Mutating an antibody against a Bordetella pertussis FxLYD domain protein

An isoleucine on one strand of the target lay where the two chains of the starting antibody converged, touched by hydrophobic side chains from both. The target was an FxLYD domain-containing protein from Bordetella pertussis, possibly a single domain of it, and the binder was an antibody Fv. Each effect described here rests on a model's assessment of the interface, with structures and outcomes computed rather than measured.

Target: MTGSLSNQGAKRIGRAWVVFALYDSQGREIGRVKEQSIGPIAPGEIWQIRSTTPQPFERFSAIEIKAE

Starting antibody: VH: EVQLVESGGGLIQPGGSLRLSCSASEFTISDNIMTWVRQAPGKGLEWVSIILFGLSPHYADSVKGRFSISRDDSRNTLYLQMNSLRAEDTAVYYCARQSFYFVDGELVSKIDIWGQGTMVTVSS VL: QSALTQPPSASGSPGQSVTISCTGTRSDMGRYDYVSWYQQHPGKAPKLIISEDSKRPSGVPARFSGSKSGNRASLTVSGLQTEDEADYYCSSRGPQPLRTVFGTGTKVTVL

This is the structural model for those sequences.
Amino acid sequence: MTGSLSNQGAKRIGRAWVVFALYDSQGREIGRVKEQSIGPIAPGEIWQIRSTTPQPFERFSAIEIKAE
Amino acid sequence: EVQLVESGGGLIQPGGSLRLSCSASEFTISDNIMTWVRQAPGKGLEWVSIILFGLSPHYADSVKGRFSISRDDSRNTLYLQMNSLRAEDTAVYYCARQSFYFVDGELVSKIDIWGQGTMVTVSS
Amino acid sequence: QSALTQPPSASGSPGQSVTISCTGTRSDMGRYDYVSWYQQHPGKAPKLIISEDSKRPSGVPARFSGSKSGNRASLTVSGLQTEDEADYYCSSRGPQPLRTVFGTGTKVTVL
Repeated sequence: MTGSLSNQGAKRIGRAWVVFALYDSQGREIGRVKEQSIGPIAPGEIWQIRSTTPQPFERFSAIEIKAE
Repeated sequence: EVQLVESGGGLIQPGGSLRLSCSASEFTISDNIMTWVRQAPGKGLEWVSIILFGLSPHYADSVKGRFSISRDDSRNTLYLQMNSLRAEDTAVYYCARQSFYFVDGELVSKIDIWGQGTMVTVSS
Repeated sequence: QSALTQPPSASGSPGQSVTISCTGTRSDMGRYDYVSWYQQHPGKAPKLIISEDSKRPSGVPARFSGSKSGNRASLTVSGLQTEDEADYYCSSRGPQPLRTVFGTGTKVTVL
């Protein structure tokens, strides 16, 4: 699970995070993975989101994307 | 010029299936977040589906379990597989490019490139 | 699926201003949610005219302006011209981060 989000505002982001929900083949939620930025994200910078999990899953969805 | 062109619409009976295609020029679909939006005749815009981060699609409740969004990176083409079609699925279907980013700590999205749409009519 | 509430129509004479409201609930459009606006001429695809509440993409005339306060956004078309006759839709993210919610749409007529 990878992606990126840029900071296109004028203010530094102290941290950002995303929560992925993991689902089995029957659509049941079987786990969650939270990924957080290592440090601040300056204006114009890109947060590279890289998520790996050993838990097998059929599908995933982003259920929370936030910054502060 | 940057363009999206939809195809595959047509007349189908209820319960039938169609696959819509969307070809992109001058940008790469796999590098972008792609969405489908539909519009019933004389009605407003309705979000249908989005694909991002590879194979992690989201769907509107009205189509979940019946529609499937996918892409073929080798053909630079987005698809919408529509199964178990109903009369209420009658609409022009737009392929679109969507972007997400942060502005002042809030997640923003916008849909900046739209195709011209392909008409799907579901009728007995 | 929820929709943002817009007036069904608005009208003005050439040169006047028209303001379109877009109202959501806190779950559909809150104090911190950014709003986009789309213009759609008959038989054509929608076109982005405002993002981030008030930002105009390149090529959009300055007579289009947007604002937002709380759960209410507004699009103003000043110096109304005949080509501004179109349907207008607001949009924001839905309760979940990757869902999109559109407004009910407003038909603007130039008298």

Antibody residues carry the prefix H: or L: for the heavy or light chain and are numbered sequentially along each chain, while target residues have no prefix. Each design was made from the incumbent, the best design up to that point, and compared with it.

The isoleucine was Ile65, contacted at the start by H:Phe102 and H:Leu107 from CDR-H3 and by L:Pro97 and L:Leu98 from CDR-L3. CDR-H3 also ran alongside the target's Gln8 to Ala10 loop. CDR-H2 held another part of the site, with H:Phe53 against Gly3 and with H:Ser56 and H:His58 hydrogen bonded to the backbone of Phe60 and Ala62, respectively.

The first design carried L:P97W, and predicted binding was much weaker. L:Pro97 had rested against Ile63, Glu64 and Ile65, whereas the tryptophan variant could not be placed on the target with confidence. Proline is compact and restricts its own backbone, so a large indole may have both crowded the strand and loosened CDR-L3.

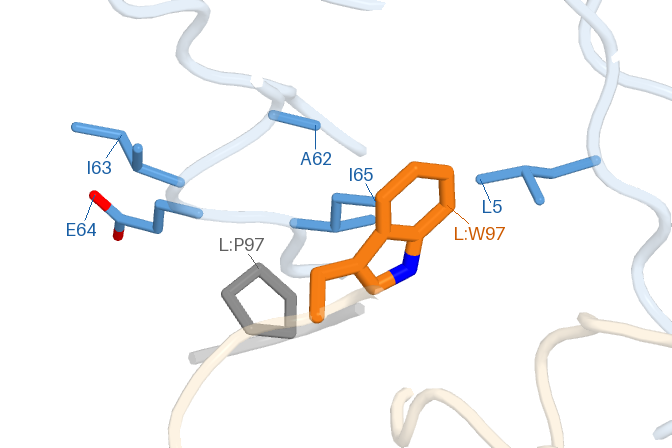
L:P97W is shown near Ile63, Glu64 and Ile65, with the old side chain gray, the new one orange and the target's residues blue. Throughout, dashed lines are the polar contacts of just the one model drawn; some don't hold up in repeat predictions, and the text doesn't count them.

H:F102N was predicted to be highly deleterious. H:Phe102 had been nestled among Leu5, Ile13, Ala16, Ile65, Lys66 and Ala67, while its backbone hydrogen bonded to that of Ser6, Gln8 and Gly9. No reliable complex emerged with asparagine. A small polar amide is probably a poor substitute for a phenyl ring in such largely nonpolar surroundings.

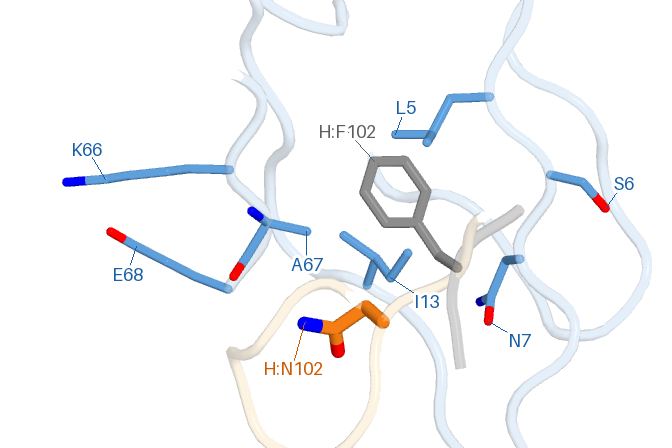
H:F102N is shown with Leu5, Ser6, Ile13, Lys66 and Ala67.

With H:Y101M+H:F102P, predicted affinity decreased sharply. H:Tyr101 had lain against Gln8, and once both aromatic rings were gone the binding mode became uncertain. Proline has no amide hydrogen to donate, which could disturb the backbone pairing at H:102, although the effects of the two mutations could not be separated.

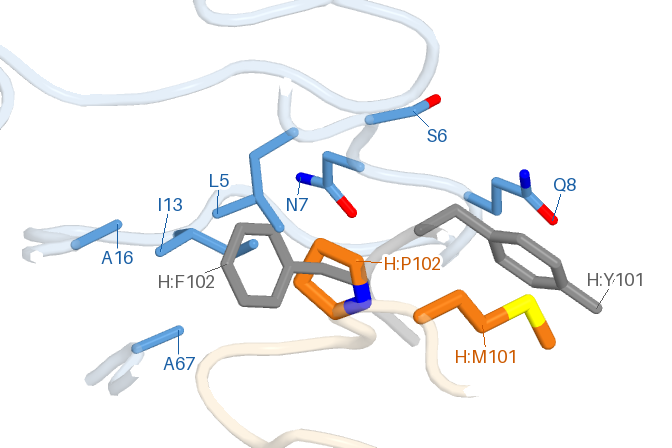
H:Y101M+H:F102P is shown with Leu5, Gln8, Ile13 and Ala16.

The pair H:Y101R+H:F102R scored far below the incumbent. Flexible, charged side chains replaced the rings that had met Gln8 and the pocket around Leu5 and Ile65, and the model found no convincing arrangement. Burying an arginine is costly, particularly near another positive residue such as Lys66, but either substitution may have contributed.

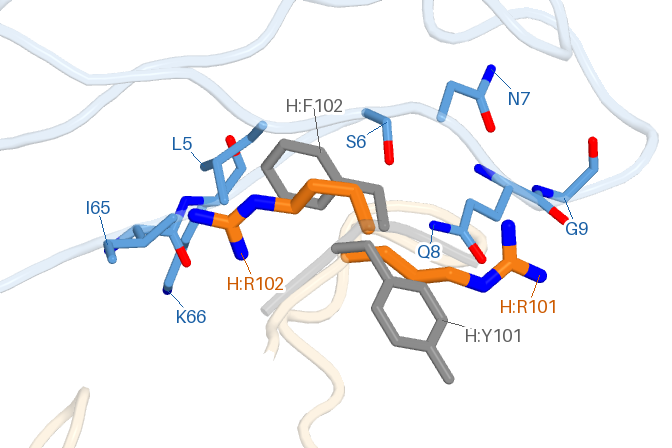
H:Y101R+H:F102R is overlaid on the earlier design's pose, near Leu5, Gln8, Ile65 and Lys66.

H:F102W was predicted to be severely damaging. Tryptophan preserved the aromatic character of the residue between Leu5, Ile13 and Ile65, yet no dependable pose remained. The pocket may simply have lacked room for a second fused ring.

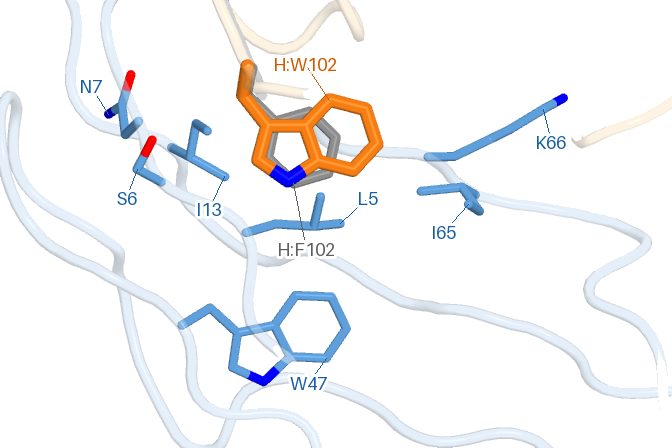
H:F102W is superimposed on the earlier design's pose, among Leu5, Ile13, Trp47 and Ile65.

Predicted binding was also much weaker with H:F102S, for which the model could not settle on a complex. Serine would reach little of the surface that phenylalanine had covered, from Leu5 across to Ala67. Although it could in principle make the same backbone hydrogen bonds, those seemed to need the support of a well-fitting side chain.

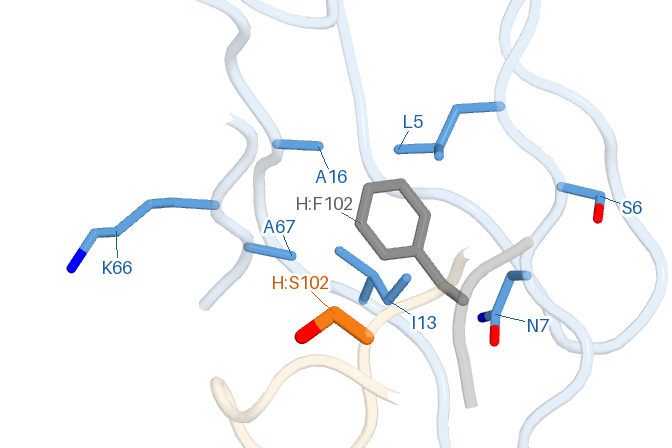
H:F102S is shown with Leu5, Ile13, Ala16 and Ala67.

H:F102I brought a large decrease in predicted affinity, again without a trustworthy pose. Isoleucine is hydrophobic, like Leu5, Ile13 and Ile65 around it, but it branches close to the backbone and is shorter than phenylalanine. Taken together, the substitutions suggested that this pocket selected for the size and flat shape of a phenyl ring as well as for its nonpolar surface.

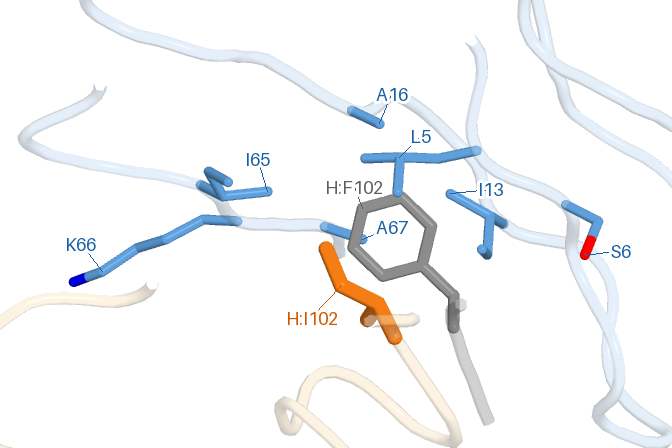
H:F102I is placed on the earlier design's pose, beside Leu5, Ile13, Ala16 and Ile65.

L:Q96P was predicted to be beneficial, and this design became the incumbent. L:Gln96 had made no consistent contact with the target, and the proline only grazed Ala62 and Ile63. Elsewhere, H:Ser56 lost its hydrogen bond to the Phe60 backbone. The contacts therefore explained little of the gain, though a second proline beside L:Pro97 may have steadied CDR-L3 in a suitable shape.

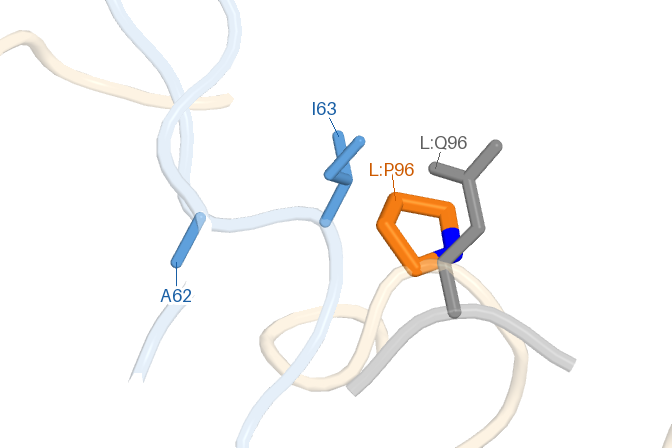
L:Q96P is shown beside Ala62 and Ile63.

H:Y101T+H:G105W scored far below the new incumbent. H:Tyr101 had packed against Gln8 and H:Gly105 had only brushed Ile13 and Ala67, but the variant's position on the target was unresolved. Losing the tyrosine ring, forcing a bulky indole into the glycine's place, or both could have been responsible.

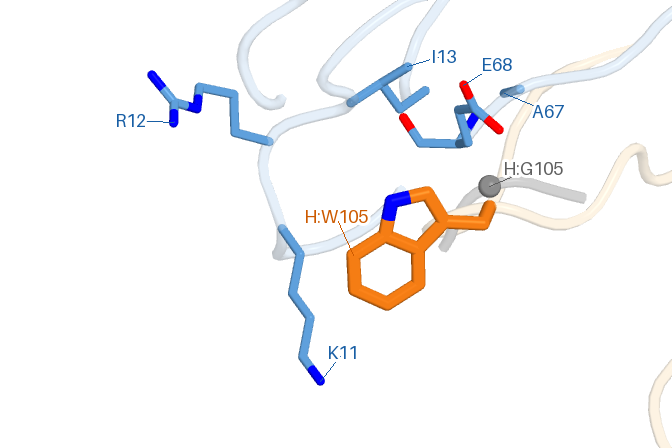
H:G105W is shown near Lys11, Ile13, Ala67 and Glu68.

With H:G105P, predicted binding was much stronger, and the mutation was carried forward alongside L:Q96P. Where glycine had scarcely reached Ile13 and Ala67, proline packed against both and against Glu68. Its neighbors engaged more closely too: H:Val103 and H:Asp104 now met Gly9, and H:Asp104 gained a hydrogen bond to the Lys11 backbone. The small ring probably filled a shallow gap while restraining the tip of CDR-H3. Glycine can adopt many conformations, so replacing it with a compatible rigid residue can reduce the cost of ordering a loop on binding.

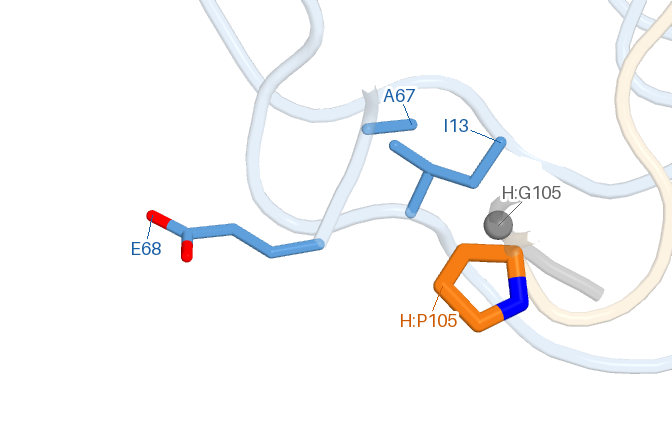
H:G105P is shown with Ile13, Ala67 and Glu68.

H:L55T was predicted to be neutral, leaving the incumbent in place. In CDR-H2, H:Leu55 had made only glancing contact with Phe60. Threonine sat against that residue more closely, and H:Phe53 picked up Phe20. These additions brought no clear benefit, which suggested that this edge of the interface depended little on the side chain at H:55.

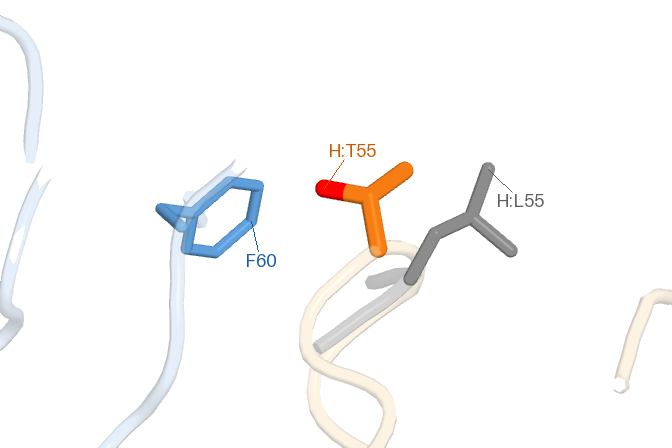
H:L55T is shown next to Phe60.

Predicted affinity decreased steeply with H:L107Y. H:Leu107 had been one of the side chains covering Ile65, and the tyrosine variant had no well-defined placement. A longer, rigid ring tipped with a hydroxyl may not have fitted a space shared with other CDR-H3 and CDR-L3 residues.

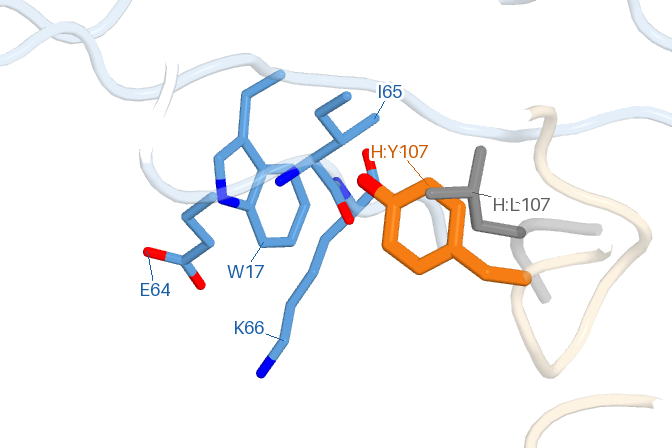
H:L107Y is laid over the earlier design's pose, near Trp17, Glu64, Ile65 and Lys66.

H:L55T+H:F100V was predicted to be tolerated, with no real gain, and was not retained. H:Thr55 merely skimmed Phe60, as leucine had, while H:Val100 packed against Leu5, which H:Phe100 had hardly reached. H:Phe53 added contacts with Val18 and Phe20, and H:Ser56 hydrogen bonded to the Ala62 backbone. The ring at H:100 thus appeared dispensable, and a longer list of contacts again did not mean stronger predicted binding.

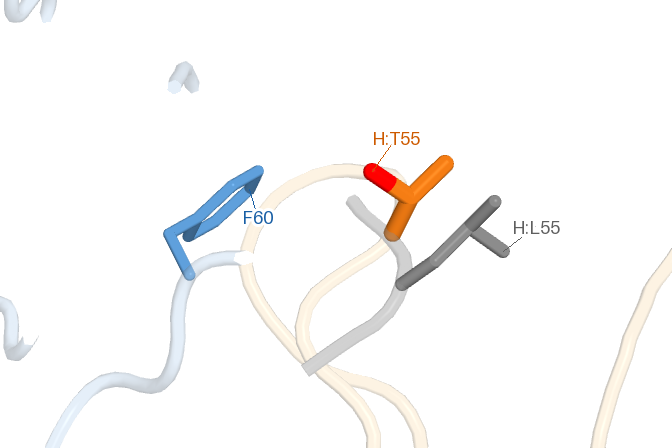
H:L55T is shown with the target's Phe60.

H:Y101W was predicted to be strongly deleterious. The tyrosine's packing on Gln8 gave way to a complex the model could not define. This was the first design to alter H:101 alone, and it showed that a residue with a modest footprint could still be sensitive. Tyrosine's particular shape may have helped position the adjacent H:Phe102, although the contacts did not establish this.

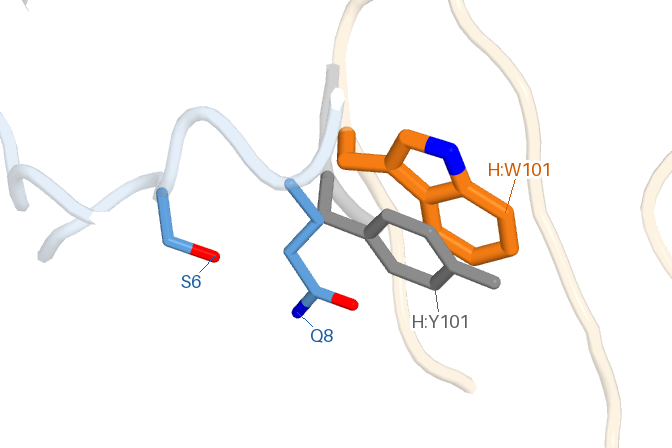
H:Y101W is mapped onto the earlier design's pose, beside Ser6 and Gln8.

H:S99D+L:R99A left predicted affinity essentially unchanged, so the incumbent stayed. Neither position touched the target consistently, before or after. The pair added a negative charge and removed a positive one, apparently too far from any target partner to matter much.

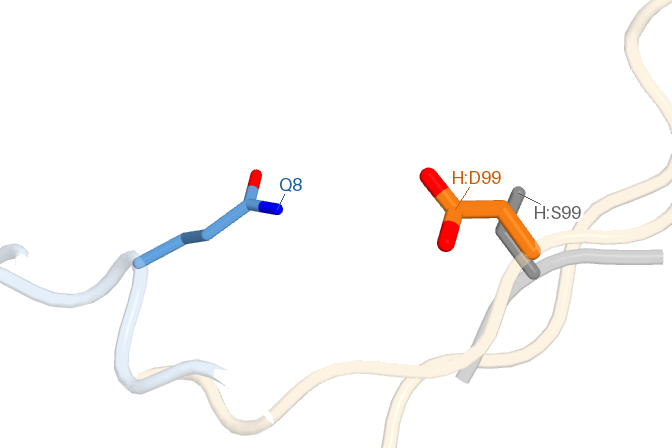
H:S99D is shown with Gln8.

H:L55T+H:H58E scored above the incumbent and replaced it. H:Thr55 had no lasting contact with the target, whereas leucine had lightly touched Phe60. H:His58 had hydrogen bonded to the Ala62 backbone, and H:Glu58 bonded to Ser61 instead. A carboxylate is a good acceptor for a serine hydroxyl. Since H:L55T alone had been neutral on the same background, the glutamate was the likelier source of the gain, though it was never tried without the threonine.

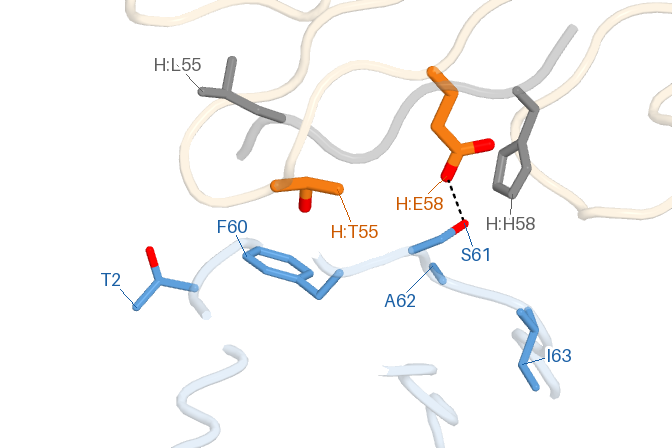
H:L55T+H:H58E is shown with Thr2, Phe60, Ser61, Ala62 and Ile63.

That design was the best overall, combining H:L55T+H:H58E+H:G105P+L:Q96P. Its predicted binding was much stronger than that of the starting antibody, and its interface was modelled with confidence, including the hydrogen bond from H:Ser56 to the Phe60 backbone that had earlier been lost.

Final antibody: VH: EVQLVESGGGLIQPGGSLRLSCSASEFTISDNIMTWVRQAPGKGLEWVSIILFGTSPEYADSVKGRFSISRDDSRNTLYLQMNSLRAEDTAVYYCARQSFYFVDPELVSKIDIWGQGTMVTVSS VL: QSALTQPPSASGSPGQSVTISCTGTRSDMGRYDYVSWYQQHPGKAPKLIISEDSKRPSGVPARFSGSKSGNRASLTVSGLQTEDEADYYCSSRGPPPLRTVFGTGTKVTVL

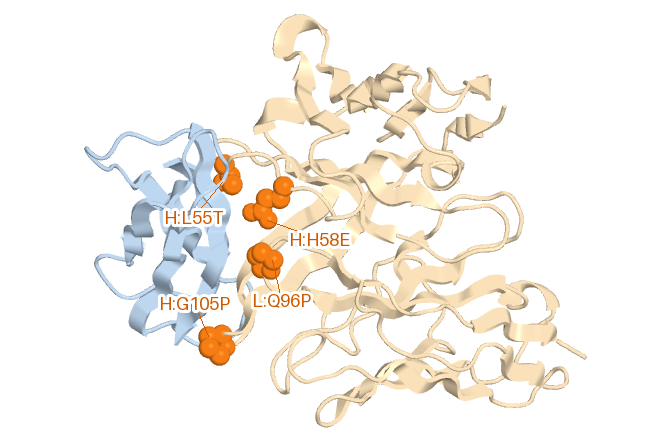
The whole final complex is shown with the target pale blue, the binder pale orange and the side chains that differ from the start as orange spheres.

The predictions favored a binder built around phenylalanine at H:102, with its ring among Leu5, Ile13, Ala16 and Ile65 and its backbone paired with Ser6, Gln8 and Gly9. Every replacement tried there, whether smaller, larger, branched or charged, came with a heavy predicted loss. They also favored keeping tyrosine at H:101 against Gln8 and compact nonpolar residues over Ile65, namely leucine at H:107 and proline at L:97. H:Asp104 and L:Leu98 contributed contacts but were never varied.

Around that core, the predictions favored proline at H:105 against Ile13, Ala67 and Glu68, proline at L:96 near Ala62 and Ile63, and probably glutamate at H:58 facing Ser61. H:55, H:99, H:100 and L:99 accepted the changes tried with little predicted effect. The clearest thing to avoid was added bulk at the core, since every design that introduced a tryptophan or tyrosine there was predicted to bind far more weakly.